Reading a nanobody interface on a bacterial prolyl isomerase

The target is a bacterial peptidyl-prolyl cis-trans isomerase, an enzyme that speeds the switching of peptide bonds preceding proline.

Target sequence: MKQLLATLILVFTLACPTLAQDGPRVLIETNKGDILLALDAKTAPKTVANFLRYVESGLYNGTIFHRVIKGFMIQGGGMTGDMQPKPTQAPVINEADNGLKNKVGTIAMARTQDPHSATSQFFINVADNAFLDHKAKSPPGWGYCVFGKVIEGMDVVRAIEKVDTMAKAGHIDVPNTPVVIKRASLASDTTAGEKTSDSQKEKKK

The binder is a nanobody of 114 residues, starting as: QVQLVETGGGLVQPGGSLRLSCTASGFDFDNYIITWYRQAPGKQRELVAVISFEEQEYNYTDSVRGRFTISRDNTKNMVYLQMNSLKPEDTAVYYCNVAMGDSWGQGTQVTVSS

Predicted structure:
């Protein structure tokens, strides 16, 4: 009976372009609801690999959206609820010169003023922020690298955008009640008819 | 030391005008994107306007579009926010910052009251 499912999967050989054009998907589960991301590994390959490394290591689990500015963006993935940074690895090169734009619903890497300083922190644009786009290979012109977009849960992103904020532990624009990333995980489109879930995966092995 | 200083706030009647100034010091700000934000009492901070460093690329939140104009003079390290047709709901402390900056100045109070 195992061969029936293998046979169905092998039919994909004729539909390869349809499935192969989807990038990796990541489910971010928050205490405000779930956000599903589609990542653009073809256009931002090093940035996506960096993000997936942190997803798979569990670094994002227990981090918060620690900086929220209405009409602009929500930023997270670097700090716990006590406003302590989590340790990260070497920075990733800035791929913002790839043509992807900081449009509403896109995810991009946060960084310092050094263009090549991004590690784990990211933000989701809640407006079209063209001023963040790549203009030139210079410190002020590098922009912020988009590497994917929200494909489900933009209503959750909007709910996070609208929370009350305060100053906390030397930071400002911090949500009064922490918005916690409970888990970030690879979303799988395993076997026909399956849907992505971090608790409902029907793994065979 | 790095500072962004907002000036030009005040009390105006509805329909009036004010021009805010943002003066940057402490390092080369000619090549930075400058943003204006506002925060009304008891409300969260919101983005108002943004201007690019080398071009006159700009954007506005919907509630001020057509009434506010952002501009810059890189020879003076200044960014301006011209606010026309002011309404009571524009009452707030106004702040400027570099894009994605997380350090804030004192801001400048704008009060629109009859």
């Amino acid at each position: 009976m195992k061969q029936l499912l293998a046979t169905l999967i092998l039919v994909f050989t004729l539909a390869c372009p349809t499935l192969a054009q989807d990038g990796p998907r990541v489910l971010i589960e928050t205490n405000k609801g779930d956000i599903l991301l589609a990542l653009d590994a073809k256009t931002a390959p090093k940035t996506v690999a960096n993000f997936l490394r942190y997803v798979e290591s569990g670094l994002y689990n227990g981090t918060i959206f620690h900086r929220v500015i209405k009409g602009f963006m929500i930023q997270g993935g670097g700090m716990t609820g006590d406003m302590q940074p989590k340790p990260t690895q070497a920075p990733v090169i800035n791929e913002a010169d790839n043509g992807l734009k900081n449009k509403v619903g896109t995810i991009a890497m946060a960084r310092t003023q050094d263009p090549h300083s991004a590690t784990s922190q990211f933000f989701i644009n809640v407006a079209d922020n063209a001023f963040l786009d790549h203009k030139a290979k210079s410190p002020p012109g590098w922009g912020y690298c988009v590497f994917g977009k929200v494909i489900e849960g933009m209503d959750v992103v909007r709910a996070i955008e609208k929370v009350d904020t305060m100053a906390k532990a030397g930071h400002i624009d911090v949500p009064n009640t922490p918005v916690v990333i409970k888990r970030a995980s690879l979303a799988s489109d395993t076997t026909a008819g399956e849907k992505t879930s971090d608790s409902q995966k029907e793994k065979k092995k | 030391q790095v500072q962004l200083v907002e000036t030009g706030g005040g009390l105006v009647q509805p329909g009036g005008s004010l021009r805010l100034s943002c003066t940057a010091s402490g390092f080369d700000f000619d090549n930075y994107i400058i943003t204006w934000y506002r925060q009304a009492p008891g409300k969260q901070r919101e983005l108002v306007a943004v201007i690019s460093f080398e071009e006159q690329e700009y954007n506005y939140t919907d509630s001020v579009r057509g009434r506010f104009t952002i501009s810059r003079d890189n020879t003076k390290n200044m960014v301006y926010l011209q606010m026309n047709s002011l309404k009571p709901e524009d009452t707030a402390v106004y702040y400027c910052n570099v894009a994605m900056g997380d350090s804030w100045g004192q801001g400048t109070q704008v009060t629109v009251s009859s």

The target's site includes strand residues Arg67 to Lys70, Phe72, Met73 and Phe123, helical residues Ala130 to Leu132 and Pro140, and loop residues Asp128, Asn129, Tyr144 and Asp173. The nanobody meets it with both its CDR loops and its framework. Numbering runs sequentially along each chain, without an antibody scheme.

All structures and outcomes here are model predictions, untested by experiment. Each round mutates the running best and is compared with it.

Q: What does Asn59Lys, in the binder's CDR2, do?

A: Computed binding is essentially unchanged, and the starting design stays. Asn59 hydrogen-bonds to the backbone of the target's Asp128, whereas lysine only grazes that residue and its surroundings. The binder's Glu46 also loses its packing on target Lys70. The contacts do not explain why these losses cost so little.

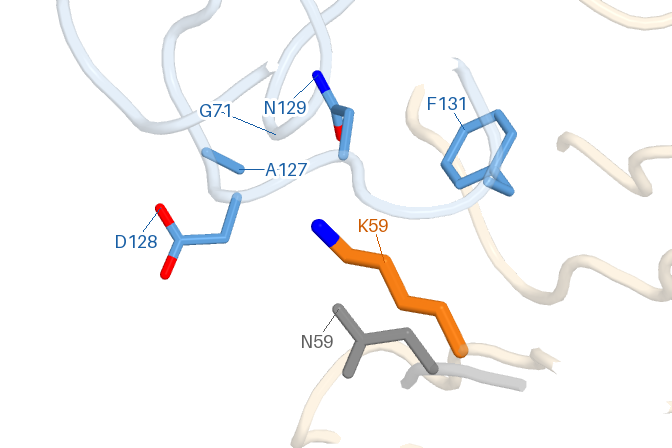
Asn59Lys near Asp128, Asn129 and Phe131, with the old side chain in gray, the new one in orange and target residues in blue. In every panel, a dashed line is a polar contact in that particular model; some don't hold up in repeat predictions, and the text doesn't count them.

Q: How about Ala99Phe, in CDR3?

A: The mutation is strongly disfavored by the calculation and is dropped. Ala99 packs against the target's Phe131, but with phenylalanine the model cannot place the binder reliably. A large ring probably does not fit where a methyl group sat.

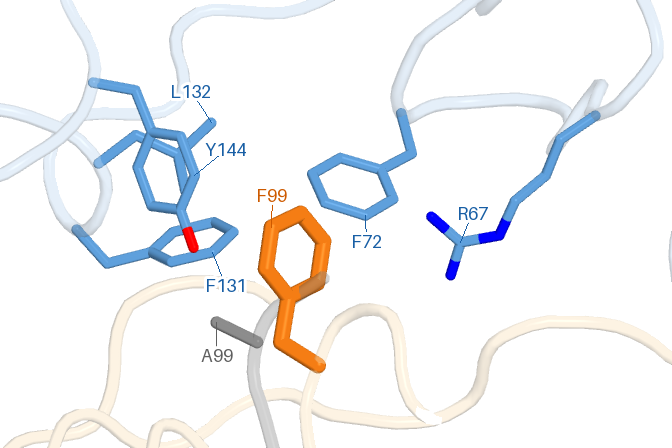
Ala99Phe with target Arg67, Phe72, Phe131, Leu132 and Tyr144.

Q: And Ala99Asn, at the same position?

A: Computed binding goes down, so alanine stays. Asparagine gives up the packing on target Phe131 and merely brushes Tyr144, while the binder's Gln44 loses its hydrogen bond to the backbone of target Val163. Together, the two substitutions suggest that this spot suits a compact, nonpolar residue.

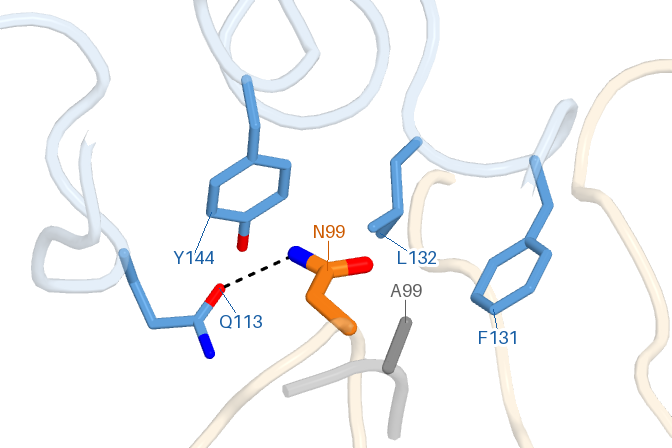
Ala99Asn with target Phe131, Leu132 and Tyr144.

Q: What follows from Ile33Ala, in CDR1?

A: It is computed to be favorable and joins the running best. Both isoleucine and alanine pack on the target's Phe131, so the contact survives with a much smaller side chain. Less bulk may let neighboring binder residues settle around the ring, though that is an inference.

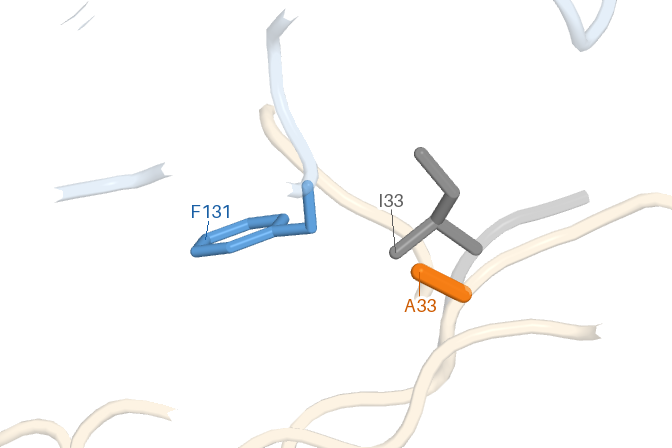
Ile33Ala beside target Phe131.

Q: What about Ser52Asp, in CDR2?

A: The modelled interface improves, and Asp52 is carried forward. Neither serine nor aspartate makes a lasting contact with the target, so direct contacts offer no explanation. An effect on loop shape or overall charge is possible.

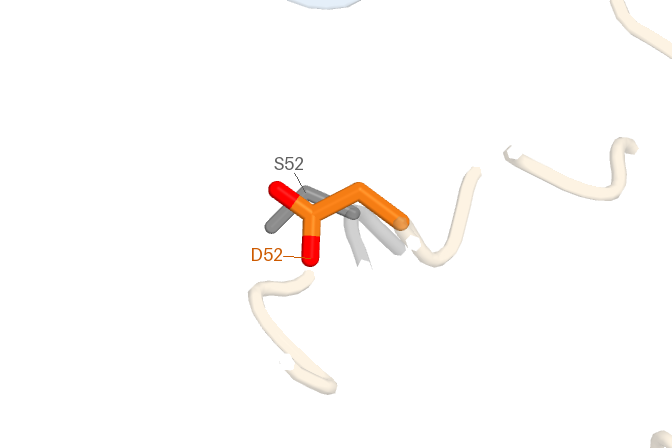
Ser52Asp, with no target residue near enough to be drawn.

Q: What happens when Asn31Ile, Asn59Ser and Met100Pro are combined, one in each CDR?

A: Computed binding falls sharply, and the set is discarded. No dependable pose emerges. In the running best, Asn31 rests on target Pro140, and Asn59 hydrogen-bonds to Asn129 and the Asp128 backbone. Met100 lies against target Phe72, Met73, Phe123 and Tyr144, while its backbone bonds to Arg67.

A flexible, greasy methionine suits such a hydrophobic surface, and proline would shorten its reach and constrain the loop. That makes Met100Pro a plausible suspect, but this round cannot separate the three mutations.

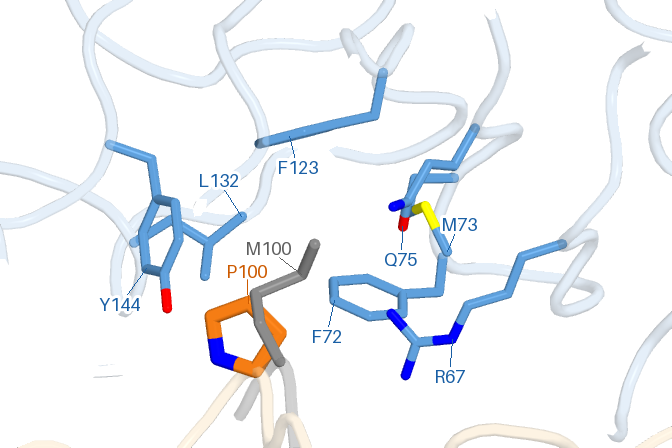
Met100Pro among target Arg67, Phe72, Met73, Phe123 and Tyr144.

Q: How does the binder respond to Thr35Asp in CDR1, with Val50Asn and Tyr58Phe in CDR2?

A: The modelled interface deteriorates badly, and none is kept. Thr35 only skimmed the target's Phe131, but Asp35 presses on it, as does Asn50 in place of valine. Putting charged and polar groups against an aromatic face probably costs them water without offering good partners in return.

Tyr58 packed on target Ala130 and Phe131, whereas Phe58, lacking the hydroxyl, holds no steady contact. The binder's Asn59 also loses its bond to Asn129, though its Phe53 gains packing on target Gly141. Any of the mutations could contribute to the decline.

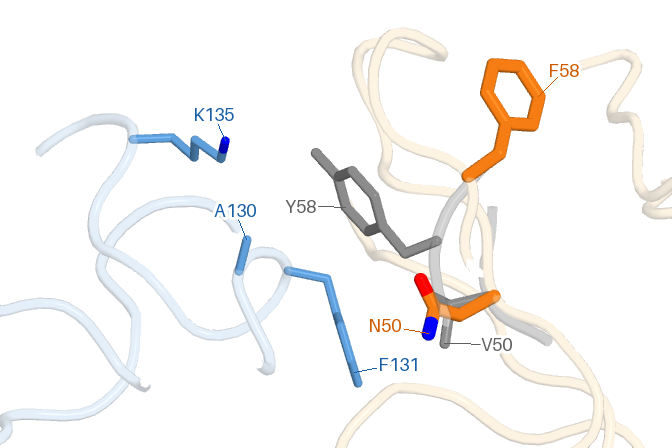
Tyr58Phe and Val50Asn near target Ala130, Phe131 and Lys135.

Q: What does Tyr58Trp do on its own?

A: It is computed to be unfavorable, so tyrosine remains. Tryptophan still packs on the target's Ala130 but no longer on Phe131. Being aromatic seems insufficient here: tyrosine's shape, and perhaps its hydroxyl, appear to matter.

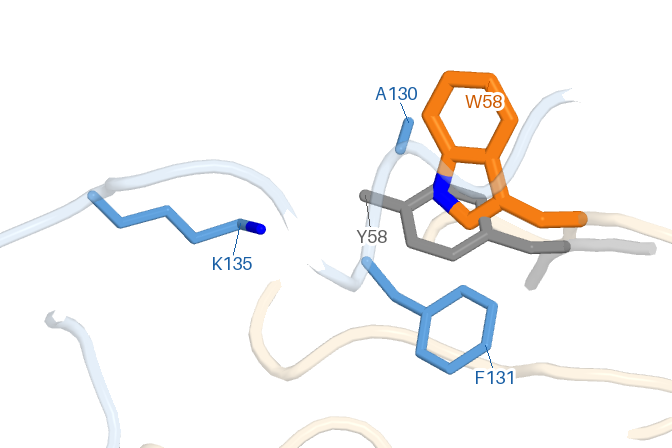
Tyr58Trp near target Ala130, Phe131 and Lys135.

Q: Where do Ala33Val, Tyr58Asn and the CDR3 mutation Asp102Thr lead?

A: Computed binding goes down steeply, leaving the running best as it was. Val33 keeps the contact with target Phe131, and Thr102, like aspartate, only skirts Arg67. Asn58 loses tyrosine's hold on Ala130 and Phe131.

Elsewhere, the binder's Thr35 and Leu47 gain packing on Phe131, and its Tyr37 on Phe72. Yet the hydrogen bonds from binder Asn59 to Asn129 and from binder Met100 to Arg67 disappear. The pose seems to shift, and the added packing evidently does not compensate.

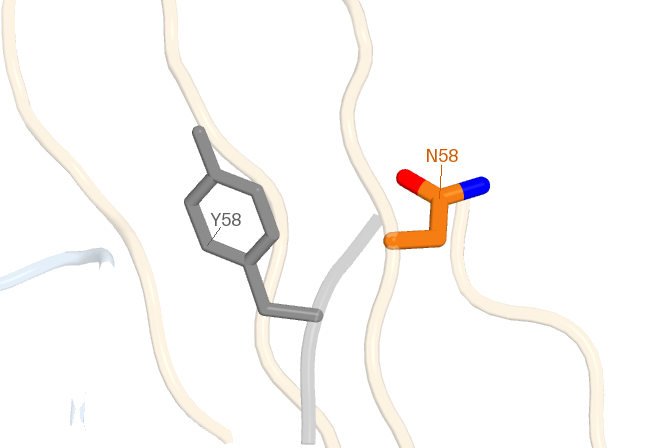
Tyr58Asn, with the old binder laid onto the new pose and no target residue close enough to be drawn.

Q: What comes of Val50Leu together with Gly101Leu and Asp102Ser?

A: The combination is heavily disfavored by the calculation and is set aside. Previously, Val50 packed on target Phe131, the Gly101 backbone hydrogen-bonded to Arg67, and Asp102 lay at the edge of that arginine. Now the binder's placement is too uncertain to read contacts from. Crowding by either leucine is conceivable, but neither is tested alone.

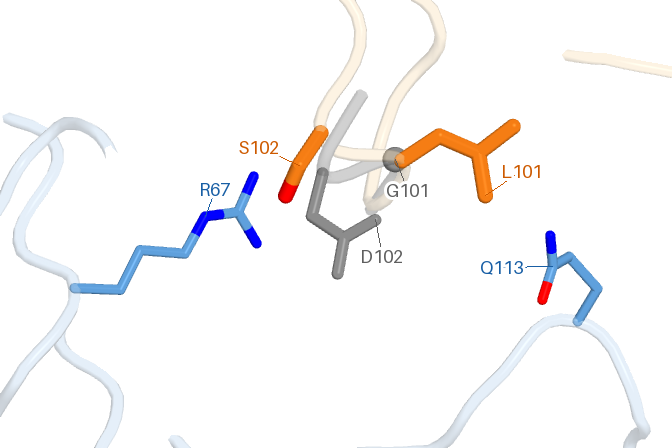
Gly101Leu and Asp102Ser near target Arg67 and Gln113.

Q: What is the effect of Asn59Ser by itself?

A: The modelled interface deteriorates, and asparagine is retained. Serine forms neither of the bonds to the target's Asp128 backbone and Asn129, perhaps because it is too short. The binder's Tyr58 comes off Phe131 and its Met100 loses the bond to Arg67, although its Thr35 and Tyr37 gain packing on Phe131 and Phe72, respectively. This mutation may therefore account for part of the decline when it accompanied Asn31Ile and Met100Pro.

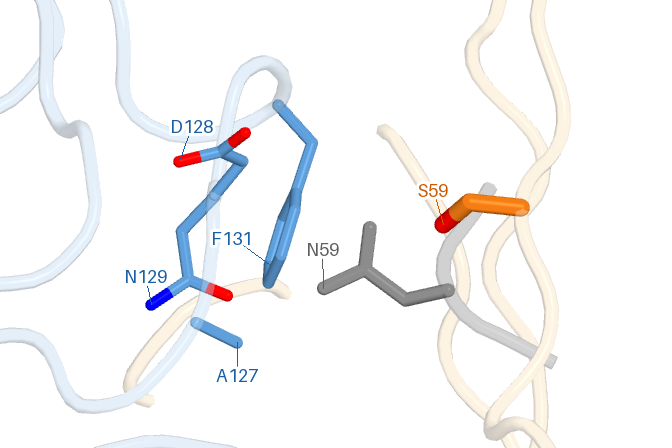
Asn59Ser near target Ala127, Asp128, Asn129 and Phe131.

Q: How do Tyr58Ile, Gly101Leu and Asp102Thr fare together?

A: They are computed to be unfavorable and are not adopted. Leu101 preserves the backbone bond to target Arg67, so leucine here does not necessarily prevent a pose. Thr102 now packs on that arginine, and the binder's Tyr37 on Phe72.

However, Ile58 makes no lasting contact, Asn59 loses its bonds to the target's loop, and Ala99 leaves Phe131. The blame cannot be divided, but every replacement of Tyr58 so far has lost that position's contact with Phe131.

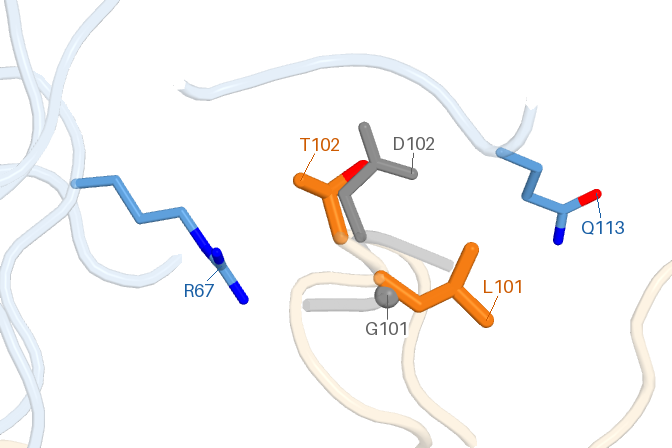
Gly101Leu and Asp102Thr beside target Arg67 and Gln113.

Q: And what of Asn59Trp?

A: Computed binding drops by a large margin, so Asn59 stays. Tryptophan only brushes the target's Gly71, and the bonds to Asp128 and Asn129 are gone. The binder's Tyr58 leaves Phe131 and its Glu46 leaves Lys70, while its Tyr37 gains Phe72. The bulky ring may disturb its neighbors. Since lysine was tolerated in the starting design, lost hydrogen bonds are probably not the whole story.

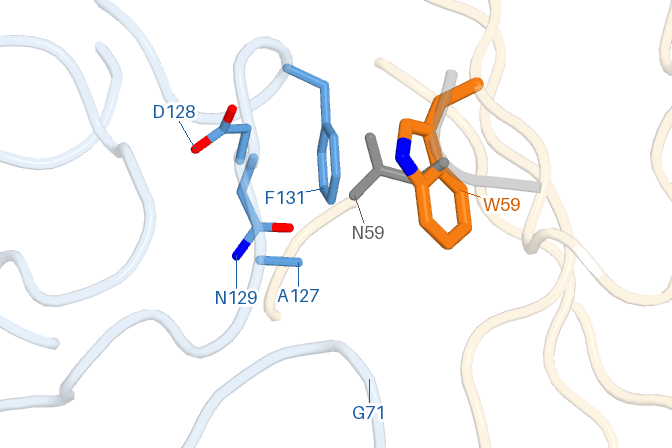
Asn59Trp near target Gly71, Asp128, Asn129 and Phe131.

Q: What happens with Asn31Glu, Phe53Ile and Ala99Pro, again one in each CDR?

A: Computed binding goes up, and all three enter the running best. Glu31 packs on target Pro140, as asparagine did. Ile53 gives up phenylalanine's contact with target Lys135, which suggests that contact is dispensable.

Pro99 keeps the packing on Phe131 and adds a backbone hydrogen bond to target Tyr144. Proline is compact and nonpolar, unlike the phenylalanine and asparagine tried there, and its rigidity may hold its carbonyl ready to accept the bond. Still, the credit belongs to the set.

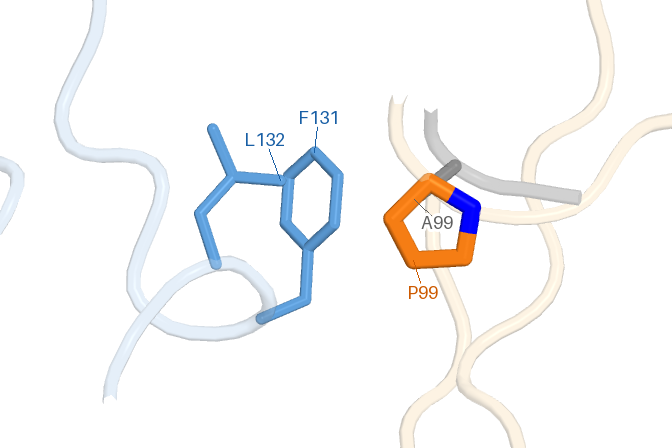
Ala99Pro beside target Phe131 and Leu132.

Q: What do Tyr32Arg in CDR1, Gly101Ala and Asp102Gln bring?

A: The set is disfavored by the calculation and is left out. Arg32 packs on target Pro140, as tyrosine did, and Ala101 keeps the backbone bond to Arg67. Gln102 makes only glancing contact with Arg67 and Ile172. So little changes that the contacts do not explain the result, though losing a negative charge near Arg67 could play a part.

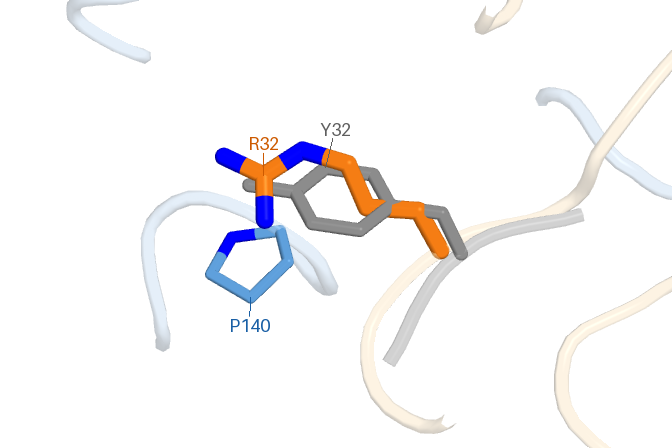
Tyr32Arg beside target Pro140.

The best design overall carries Asn31Glu, Ile33Ala, Ser52Asp, Phe53Ile and Ala99Pro. Its computed binding is far better than the start's, and its interface is predicted with confidence.

Its sequence is: QVQLVETGGGLVQPGGSLRLSCTASGFDFDEYAITWYRQAPGKQRELVAVIDIEEQEYNYTDSVRGRFTISRDNTKNMVYLQMNSLKPEDTAVYYCNVPMGDSWGQGTQVTVSS

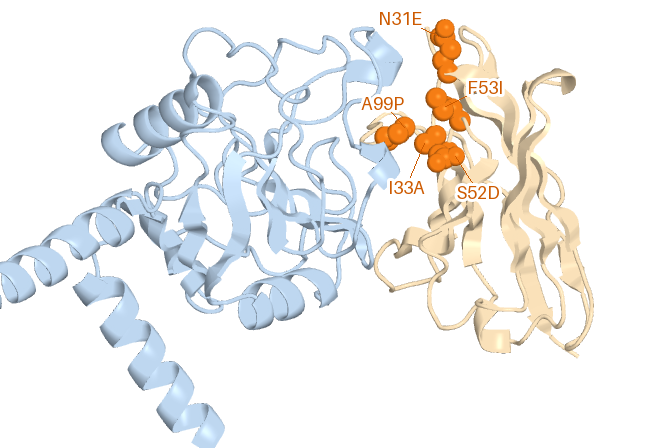
The whole final complex, with the target in pale blue, the binder in pale orange and side chains that differ from the start as orange spheres.

What does this target want from a binder? Around its Phe131, the predictions favor compact, nonpolar binder residues: Ala33, Val50 and Pro99. They also favor tyrosine at binder position 58, which in the best design both packs on Phe131 and hydrogen-bonds to its backbone, and asparagine at 59 to engage Asp128 and Asn129.

The favored design lays Met100 against the target's hydrophobic Phe72, Met73, Phe123 and Tyr144, with the binder backbone at 100 and 101 bonded to Arg67. Its Glu31 and Tyr32 cover Pro140, and Asp52 helps without a steady contact. The framework, which was never mutated, contributes too: binder Arg45 and Leu47 pair backbones with target Lys70, Arg45 forms a salt bridge with Asp173, and Gln44 bonds to the backbones of Glu161 and Val163.

The predictions argue against large aromatic rings at binder positions 59 and 99, serine at 59, asparagine at 99 and replacement of Tyr58. More tentatively, since the evidence comes from combined mutations, they discourage proline at 100 and polar groups at 35 and 50 pressed against Phe131.